# A nanobody against a BlaI/MecI/CopY family regulator

## The starting design

The starting design is a nanobody (VHH) modelled against a helical face of a BlaI/MecI/CopY family transcriptional regulator from Bacteroidota. All structures and binding effects here are computed predictions, not experimental measurements.

Target sequence: MKSSKQENNTSEPTKSELEILQVLWQYGPSTVRFVNDKLNEQKREVNYMSTQKLMLIMLDKGFVTKDASQMTHIYKAAVDENKTKGFLLDRVVDNLFNGSASSLMMQLLGNKKISPEEMEEFKELIKKIDQKS

Starting nanobody: QVQLQESGGGLVQAGGSLRLSCAASGSTSSIKAMDWDRQAPGKQRELVATITRRGSTDYADSVKGRFTISRDNAKNTVYLQMNSLKPEDTAVYYCNAVTMLGDGSLFEYWGQGTQVTVSS

Computed backbone of the complex, before any changes:
């Protein structure tokens, strides 16, 4: 495999960049103002100028695209939510479970009582994954 | 460490022009974007213009069409060309360099500021 996924465009999003991507994945194409308002609702006070600067850096990195055809610019996520979440899970597995996805699964199964219905859904999912391997 | 040196401020008549410069030195390879911000007396600091490493730009609405940010990558210098100046553009203008730390948070370096005064 040569180079990263797309040089510099495939670097892992930072925590702050993921927060912005989550807004864009959840609400769709949005203005900087809308994103900043959602960050302030969900996390902590975030300066509007900081959100503006970070979203422009994210455009440069290829994490978002910008539609500048109207006076108010609209940003849209340009990286796949499921693939990005997959990378996050791999990071958690590597950093907290010593590379063992089964250890992560055992931790999840052990944290709370799992209903019989949830257990059956989980078993069916495992069968699905196994058949596709 | 990043060091920033602004120049080009001064007194100008309304309708006139000024060009601000900001030269960056030190650990300049870590810079992701450079900005011009301004602060008028009694007002909050506001972003005026920004330019990223790859040349993407953005401007405050109040300066669109009158101000242009540009960059000379070889000199690690950004410029702000200010045309059709108005008295409300009177402010201290600060150069800012945005870097990204290893944990992904932004860290900003600021210049000393340069005064721009637009007389009517």
């Amino acid at each position: 495999m040569k180079s990263s996924k797309q040089e510099n465009n495939t670097s892992e999003p930072t925590k702050s960049e993921l927060e912005i991507l989550q807004v864009l994945w959840q609400y769709g194409p949005s203005t900087v103002r809308f994103v900043n308002d959602k960050l302030n609702e969900q996390k902590r006070e975030v300066n509007y100028m900081s959100t503006q600067k970070l979203m422009l850096i994210m455009l440069d990195k290829g994490f978002v695209t910008k539609d500048a055809s109207q006076m108010t610019h609209i940003y849209k996520a340009a990286v796949d939510e499921n693939k990005t979440k997959g990378f996050l899970l791999d990071r958690v597995v590597d950093n907290l479970f010593n590379g063992s996805a089964s250890s992560l699964m055992m931790q999840l199964l052990g944290n709370k009582k799992i209903s019989p219905e949830e257990m059956e859904e989980f078993k069916e999912l495992i069968k699905k994954i196994d058949q596709k391997s | 460490q990043v060091q920033l040196q602004e120049s080009g401020g001064g007194l100008v008549q309304a309708g006139g022009s000024l060009r601000l410069s900001c030269a960056a030195s030190g650990s300049t390879s870590s810079i992701k974007a450079m900005d011009w911000d301004r602060q008028a007396p009694g007002k909050q600091r506001e972003l005026v213009a920004t330019i990223t490493r790859r040349g993407s730009t953005d401007y405050a609405d109040s300066v669109k069409g009158r101000f242009t940010i540009s960059r000379d990558n070889a000199k690690n210098t950004v410029y702000l060309q200010m045309n059709s100046l108005k008295p409300e553009d009177t402010a201290v203008y600060y150069c800012n360099a945005v870097t990204m730390l290893g944990d992904g948070s932004l860290f900003e370096y600021w210049g000393q500021g340069t005064q721009v005064t637009v007389s009517s």

Residues are numbered sequentially along each chain, without an antibody numbering scheme.

The nanobody lies along the target helix containing Met49 through Lys61. Its Asp35, Asp37 and Glu108 form salt bridges with target Lys53. CDR2 covers target Leu56 and Asp60, with hydrogen bonds from binder Thr52 to Asp60 and from binder Asp58 to target Gln52. In CDR1, Lys32 and Ala33 rest against target Ile57, while CDR3 reaches target Thr14, Leu54 and Lys61. Each mutant is built on, and compared with, the best design so far: the incumbent.

## T50Y

T50Y, in CDR2, leaves predicted affinity about the same. Binder Thr50 rests against target Leu56. Tyrosine keeps that contact, reaches target Lys53 and hydrogen-bonds to its backbone. New contacts appear with target Ser16, Ser50 and Lys66, but the binder's Lys32 and Leu47 lose their packing with target Ile57 and Met49. The ring seems to trade contacts for no net gain, and Thr50 stays.

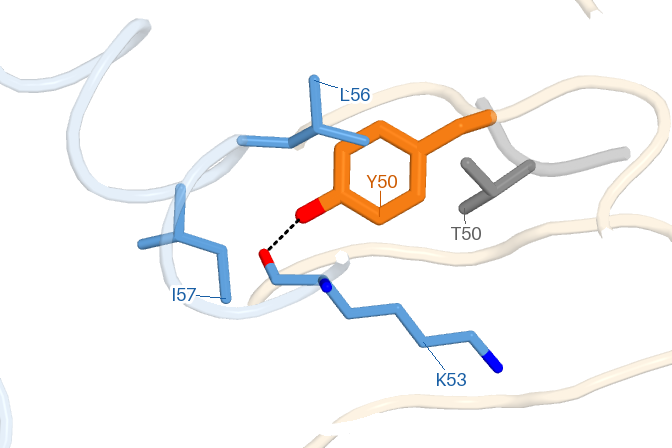
T50Y beside target Lys53, Leu56 and Ile57, with the old side chain gray, the new one orange and target residues blue. These views use one predicted model apiece and draw its polar contacts as dashes; the text counts only contacts that most of the models share.

## S56R, G104E and L106Q

Combining S56R in CDR2 with G104E and L106Q in CDR3 is predicted to impair binding. In the incumbent, Ser56 lies against target Leu56, Gly104 grazes target Thr14, and Leu106 meets target Leu54. The mutant has no reliable pose. Charged or polar groups may suit those leucines poorly, but no single mutation can be blamed, and none is kept.

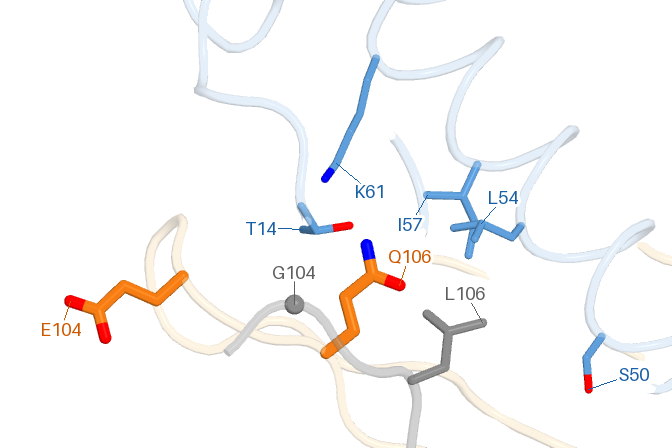
L106Q and G104E laid onto the incumbent's pose, near target Thr14, Ser50, Leu54, Ile57 and Lys61.

## R53L

The CDR2 mutation R53L makes no appreciable difference in silico. Arginine and leucine both merely brush target Asp60, so the positive charge at binder position 53 appears to contribute little. The incumbent stands.

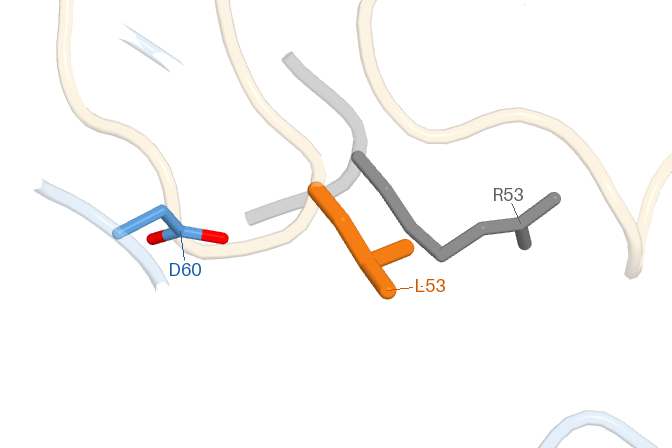
R53L near target Asp60.

## G104A

With G104A in CDR3, predicted affinity is lower. Binder Gly104 only skims target Thr14, and the mutant cannot be placed with confidence. So faint a contact does not explain the loss, and glycine is retained.

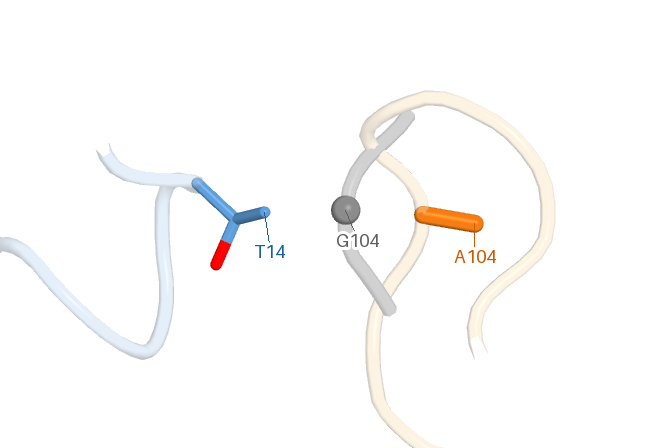
G104A near target Thr14.

## A33T, R53T and T57R

The mutant carrying A33T in CDR1 and R53T and T57R in CDR2 underperforms in silico. Binder Ala33 sits against target Ile57, whereas Arg53 and Thr57 make only glancing contacts. A branched, polar threonine might fit poorly against that isoleucine, but the binding mode is uncertain and the mutations are not separated. All are dropped.

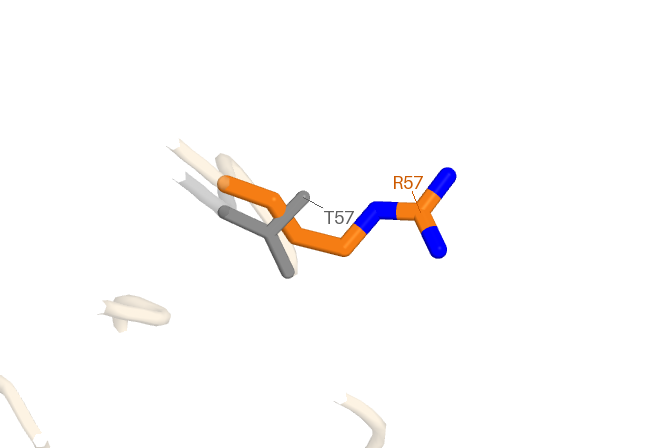
T57R, with no target residue close enough to be drawn.

## R54W

R54W, in CDR2, is expected to give a weaker binder. Binder Arg54 lies against target Asp60, where a flexible, positive side chain is a natural partner. Tryptophan is rigid and uncharged, which may explain the loss, although no dependable pose emerges to confirm it. Arginine stays.

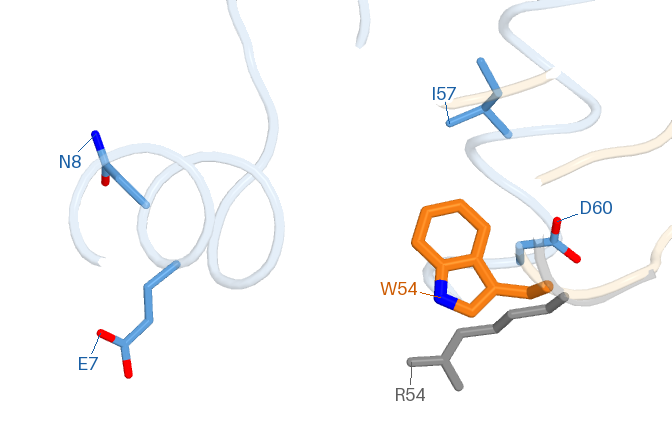
R54W near target Glu7, Asn8, Ile57 and Asp60.

## R53L, L106A and E108V

Together, R53L in CDR2 and L106A and E108V in CDR3 are predicted to bind more weakly. The mutant's placement is unresolved. Because R53L alone is neutral, suspicion falls on CDR3: alanine offers target Leu54 less surface than leucine does, and valine cannot replace Glu108's salt bridge to target Lys53. The set is discarded.

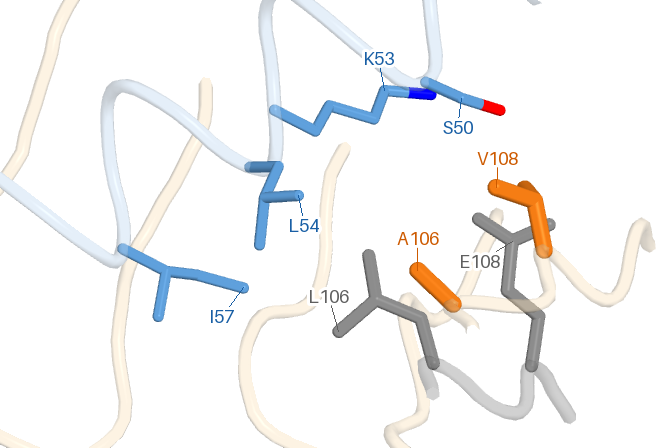
L106A and E108V near target Ser50, Lys53, Leu54 and Ile57.

## T52L and L106M

Pairing T52L in CDR2 with L106M in CDR3 lowers predicted affinity. Binder Thr52 touches target Leu56 and hydrogen-bonds to Asp60, a bond that leucine's side chain cannot make. Methionine could also alter the fit against target Leu54. With no trustworthy pose, either may be responsible, and neither is adopted.

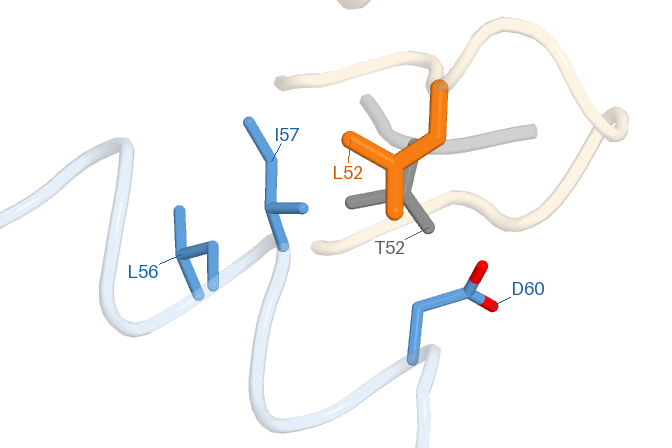
T52L near target Leu56, Ile57 and Asp60.

## R54K and S56N

The CDR2 pair R54K and S56N outperforms the incumbent in silico by a wide margin. Where Arg54 simply rests against target Asp60, Lys54 adds hydrogen bonds involving the backbones of both residues. Asn56 keeps serine's contact with target Leu56, extends to Leu59 and also hydrogen-bonds to Asp60.

Elsewhere, the backbone of binder Arg53 bonds to Asp60, and binder Asp103 bonds to target Ser16. Binder Asp37 loses its salt bridge, and Leu47 its contact with target Gln52. A richer network around Asp60 probably outweighs these losses, though the credit cannot be split between the mutations. This mutant becomes the incumbent.

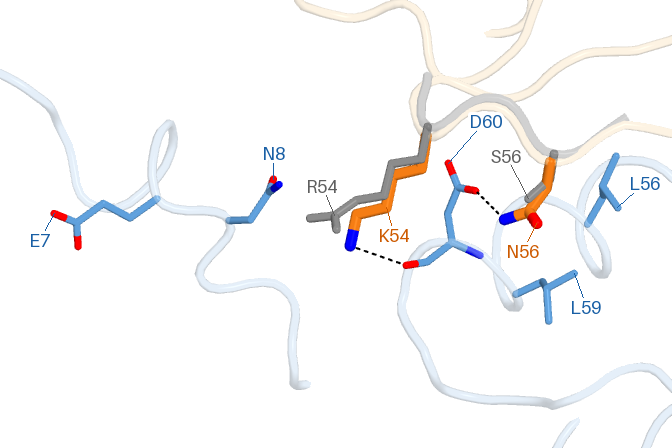
S56N and R54K near target Glu7, Asn8, Leu56, Leu59 and Asp60.

## A33V, D35I and K54Y

Predicted affinity is far lower with A33V and D35I in CDR1 and K54Y in CDR2. Valine adds bulk beside target Ile57, isoleucine removes the acid paired with target Lys53, and tyrosine replaces the lysine at target Asp60. Greasy side chains facing charged partners are a plausible cause, but the complex is not modelled convincingly and the effects cannot be separated. The incumbent is unchanged.

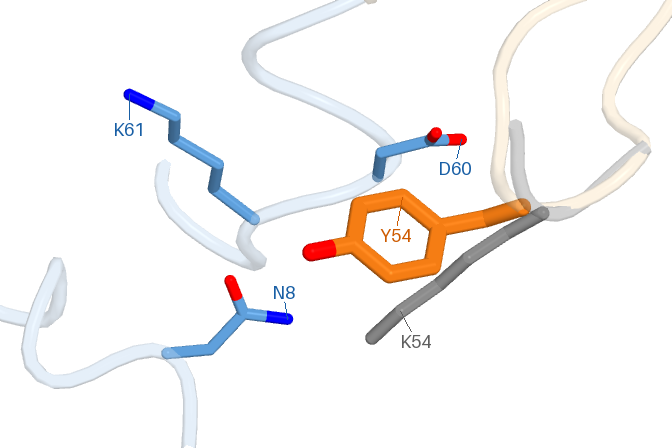
K54Y laid onto the incumbent's pose, near target Asn8, Asp60 and Lys61.

## M100Q

M100Q, in CDR3, is predicted to improve binding. In the incumbent, Met100 only lightly touches target Thr14, Glu17, Leu54, Ile57 and Lys61. Glutamine is similar in length, but its amide can both donate and accept, and it hydrogen-bonds to Glu17 and Lys61. Binder Asp103 also gains a backbone bond with target Lys15. This spot appears to favor a polar tip, and Gln100 is carried forward.

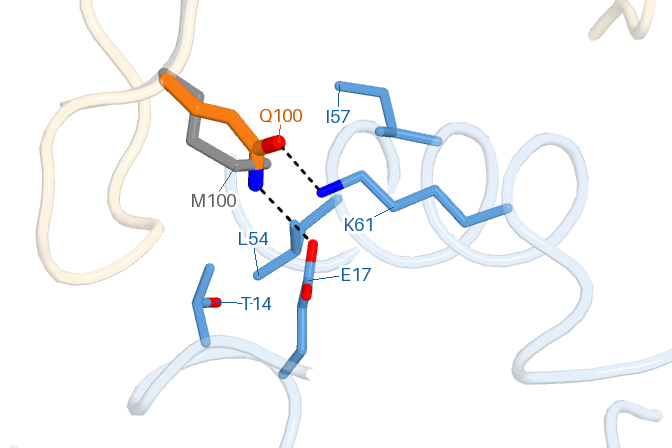
M100Q among target Thr14, Glu17, Leu54, Ile57 and Lys61.

## S30I, D35S and D58E

The mutant with S30I and D35S in CDR1 and D58E in CDR2 is predicted to bind more tightly. Binder position 30 has no lasting target contact before or after. Ser35 replaces a salt bridge to target Lys53 with a hydrogen bond, and binder Asn96 now bonds to that lysine too.

The longer Glu58 lies against target Gln52, Leu56 and His73, forms a salt bridge with Lys66, and hydrogen-bonds to His73 and Tyr75. Binder Thr50 takes over the bond to Gln52. Glutamate's reach is an attractive explanation, but it is not tested alone. All three mutations join the incumbent.

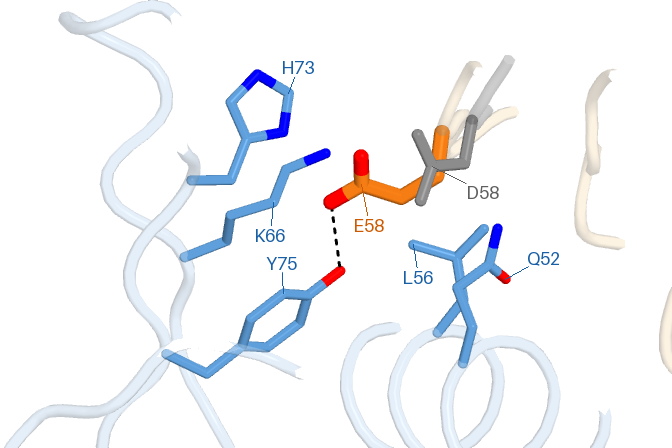
D58E among target Gln52, Leu56, Lys66, His73 and Tyr75.

## T57I and G104D

T57I in CDR2 with G104D in CDR3 performs about as well as the incumbent in silico. Binder position 57 bonds to target Lys66 through its backbone, so isoleucine preserves the link. Asp104 goes beyond glycine's light contacts to meet target Lys15 and hydrogen-bond to Ser16. The cost of taking those polar groups out of water may offset the new bonds. Neither mutation is kept.

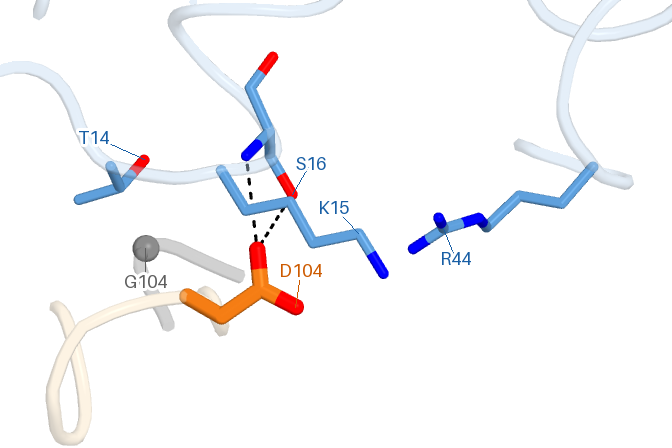
G104D near target Thr14, Lys15, Ser16 and Arg44.

## T52I

T52I, in CDR2, is expected to make a much weaker binder. Isoleucine still touches target Leu56 and Asp60 and adds Leu59, but threonine's hydrogen bond to Asp60 is gone. Binder Asn56 and the Lys54 backbone lose their bonds to Asp60 as well. A new Lys54 salt bridge to Asp60 and an Asn56 bond to target Lys66 do not compensate. The hydroxyl probably organizes this network, which also fits the mutant containing T52L. Thr52 stays.

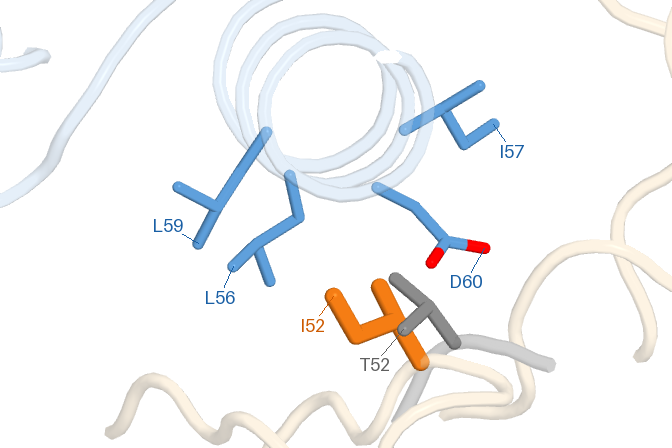
T52I beside target Leu56, Ile57, Leu59 and Asp60.

## S35T, N56T and L106M

Combining S35T in CDR1, N56T in CDR2 and L106M in CDR3 is predicted to impair binding severely. Thr35 touches target Lys53 without serine's hydrogen bond. Thr56 still bonds to target Asp60 but loses asparagine's packing with Leu56 and Leu59. Met106 meets target Ser50 and Leu54, as leucine does.

Binder Leu47 gains contact with Lys53, but Thr50 and Thr57 lose their bonds to target Gln52 and Lys66, and Glu58 no longer rests against Gln52. These losses suggest that CDR2 sits less well, without identifying one culprit. The mutant is set aside.

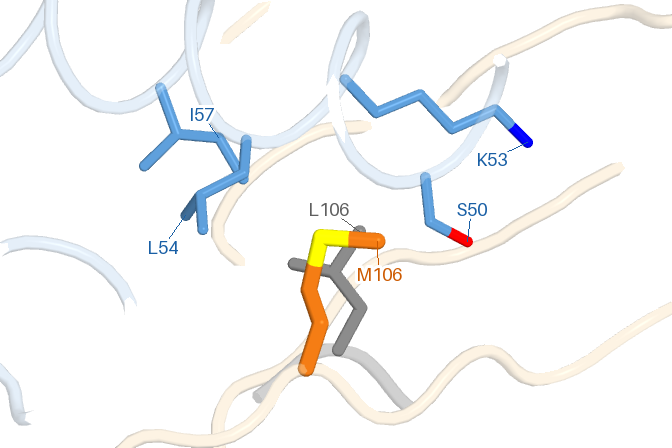
L106M near target Ser50, Lys53, Leu54 and Ile57.

## T57R, G104H and L106I

With T57R in CDR2 and G104H and L106I in CDR3, predicted affinity is essentially unchanged. Arg57 keeps the backbone bond to target Lys66, and the His104 backbone bonds to target Ser16. Ile106 retains leucine's contacts and adds target Lys53. Backbone bonds and a conservative hydrophobic swap may explain the tolerance. The incumbent remains.

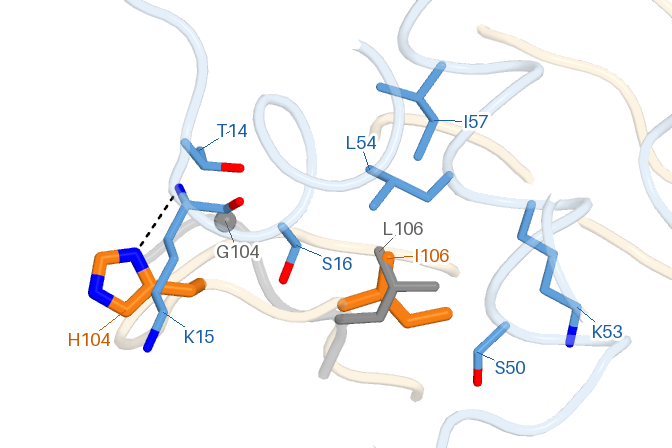
L106I and G104H near target Thr14, Lys15, Ser16, Ser50, Lys53, Leu54 and Ile57.

## The resulting design

The best design carries S30I, D35S, R54K, S56N, D58E and M100Q. Its interface is modelled with confidence, and it is predicted to bind far more tightly than the starting nanobody.

Final nanobody: QVQLQESGGGLVQAGGSLRLSCAASGSTSIIKAMSWDRQAPGKQRELVATITRKGNTEYADSVKGRFTISRDNAKNTVYLQMNSLKPEDTAVYYCNAVTQLGDGSLFEYWGQGTQVTVSS

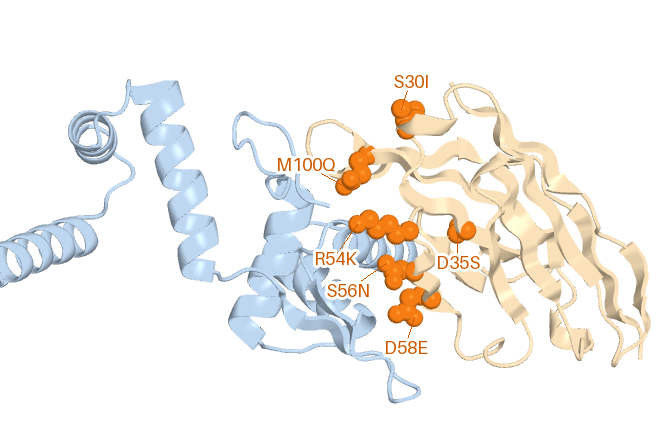
The final complex, with the target pale blue, the binder pale orange and side chains that differ from the start as orange spheres.

## What this target wants

The predictions favor a hydrogen-bond network around target Asp60, supplied by binder Thr52, Lys54, Asn56 and the backbone at position 53. They also favor glutamine at binder position 100, between target Glu17 and Lys61, and a design with the longer glutamate at 58, reaching target Lys66, His73 and Tyr75.

In the preferred model, target Lys53 has both acidic partners (binder Asp37 and Glu108) and neutral polar ones (Ser35 and Asn96). Modest nonpolar side chains cover the helix, with binder Ala33 against target Ile57 and leucine or isoleucine at 106 against target Leu54. Binder positions 53 and 57 act through the backbone and appear more permissive. Position 104 accepts aspartate or histidine in later combinations, although alanine underperforms in silico in the starting design.

The predictions argue against replacing the Thr52 hydroxyl with a hydrocarbon and against aromatic residues at binder position 54. Less directly, they discourage hydrophobic replacements at 35 and 108, beside target Lys53. Extra contacts alone do not reliably raise predicted affinity, so the polar network should be preserved first.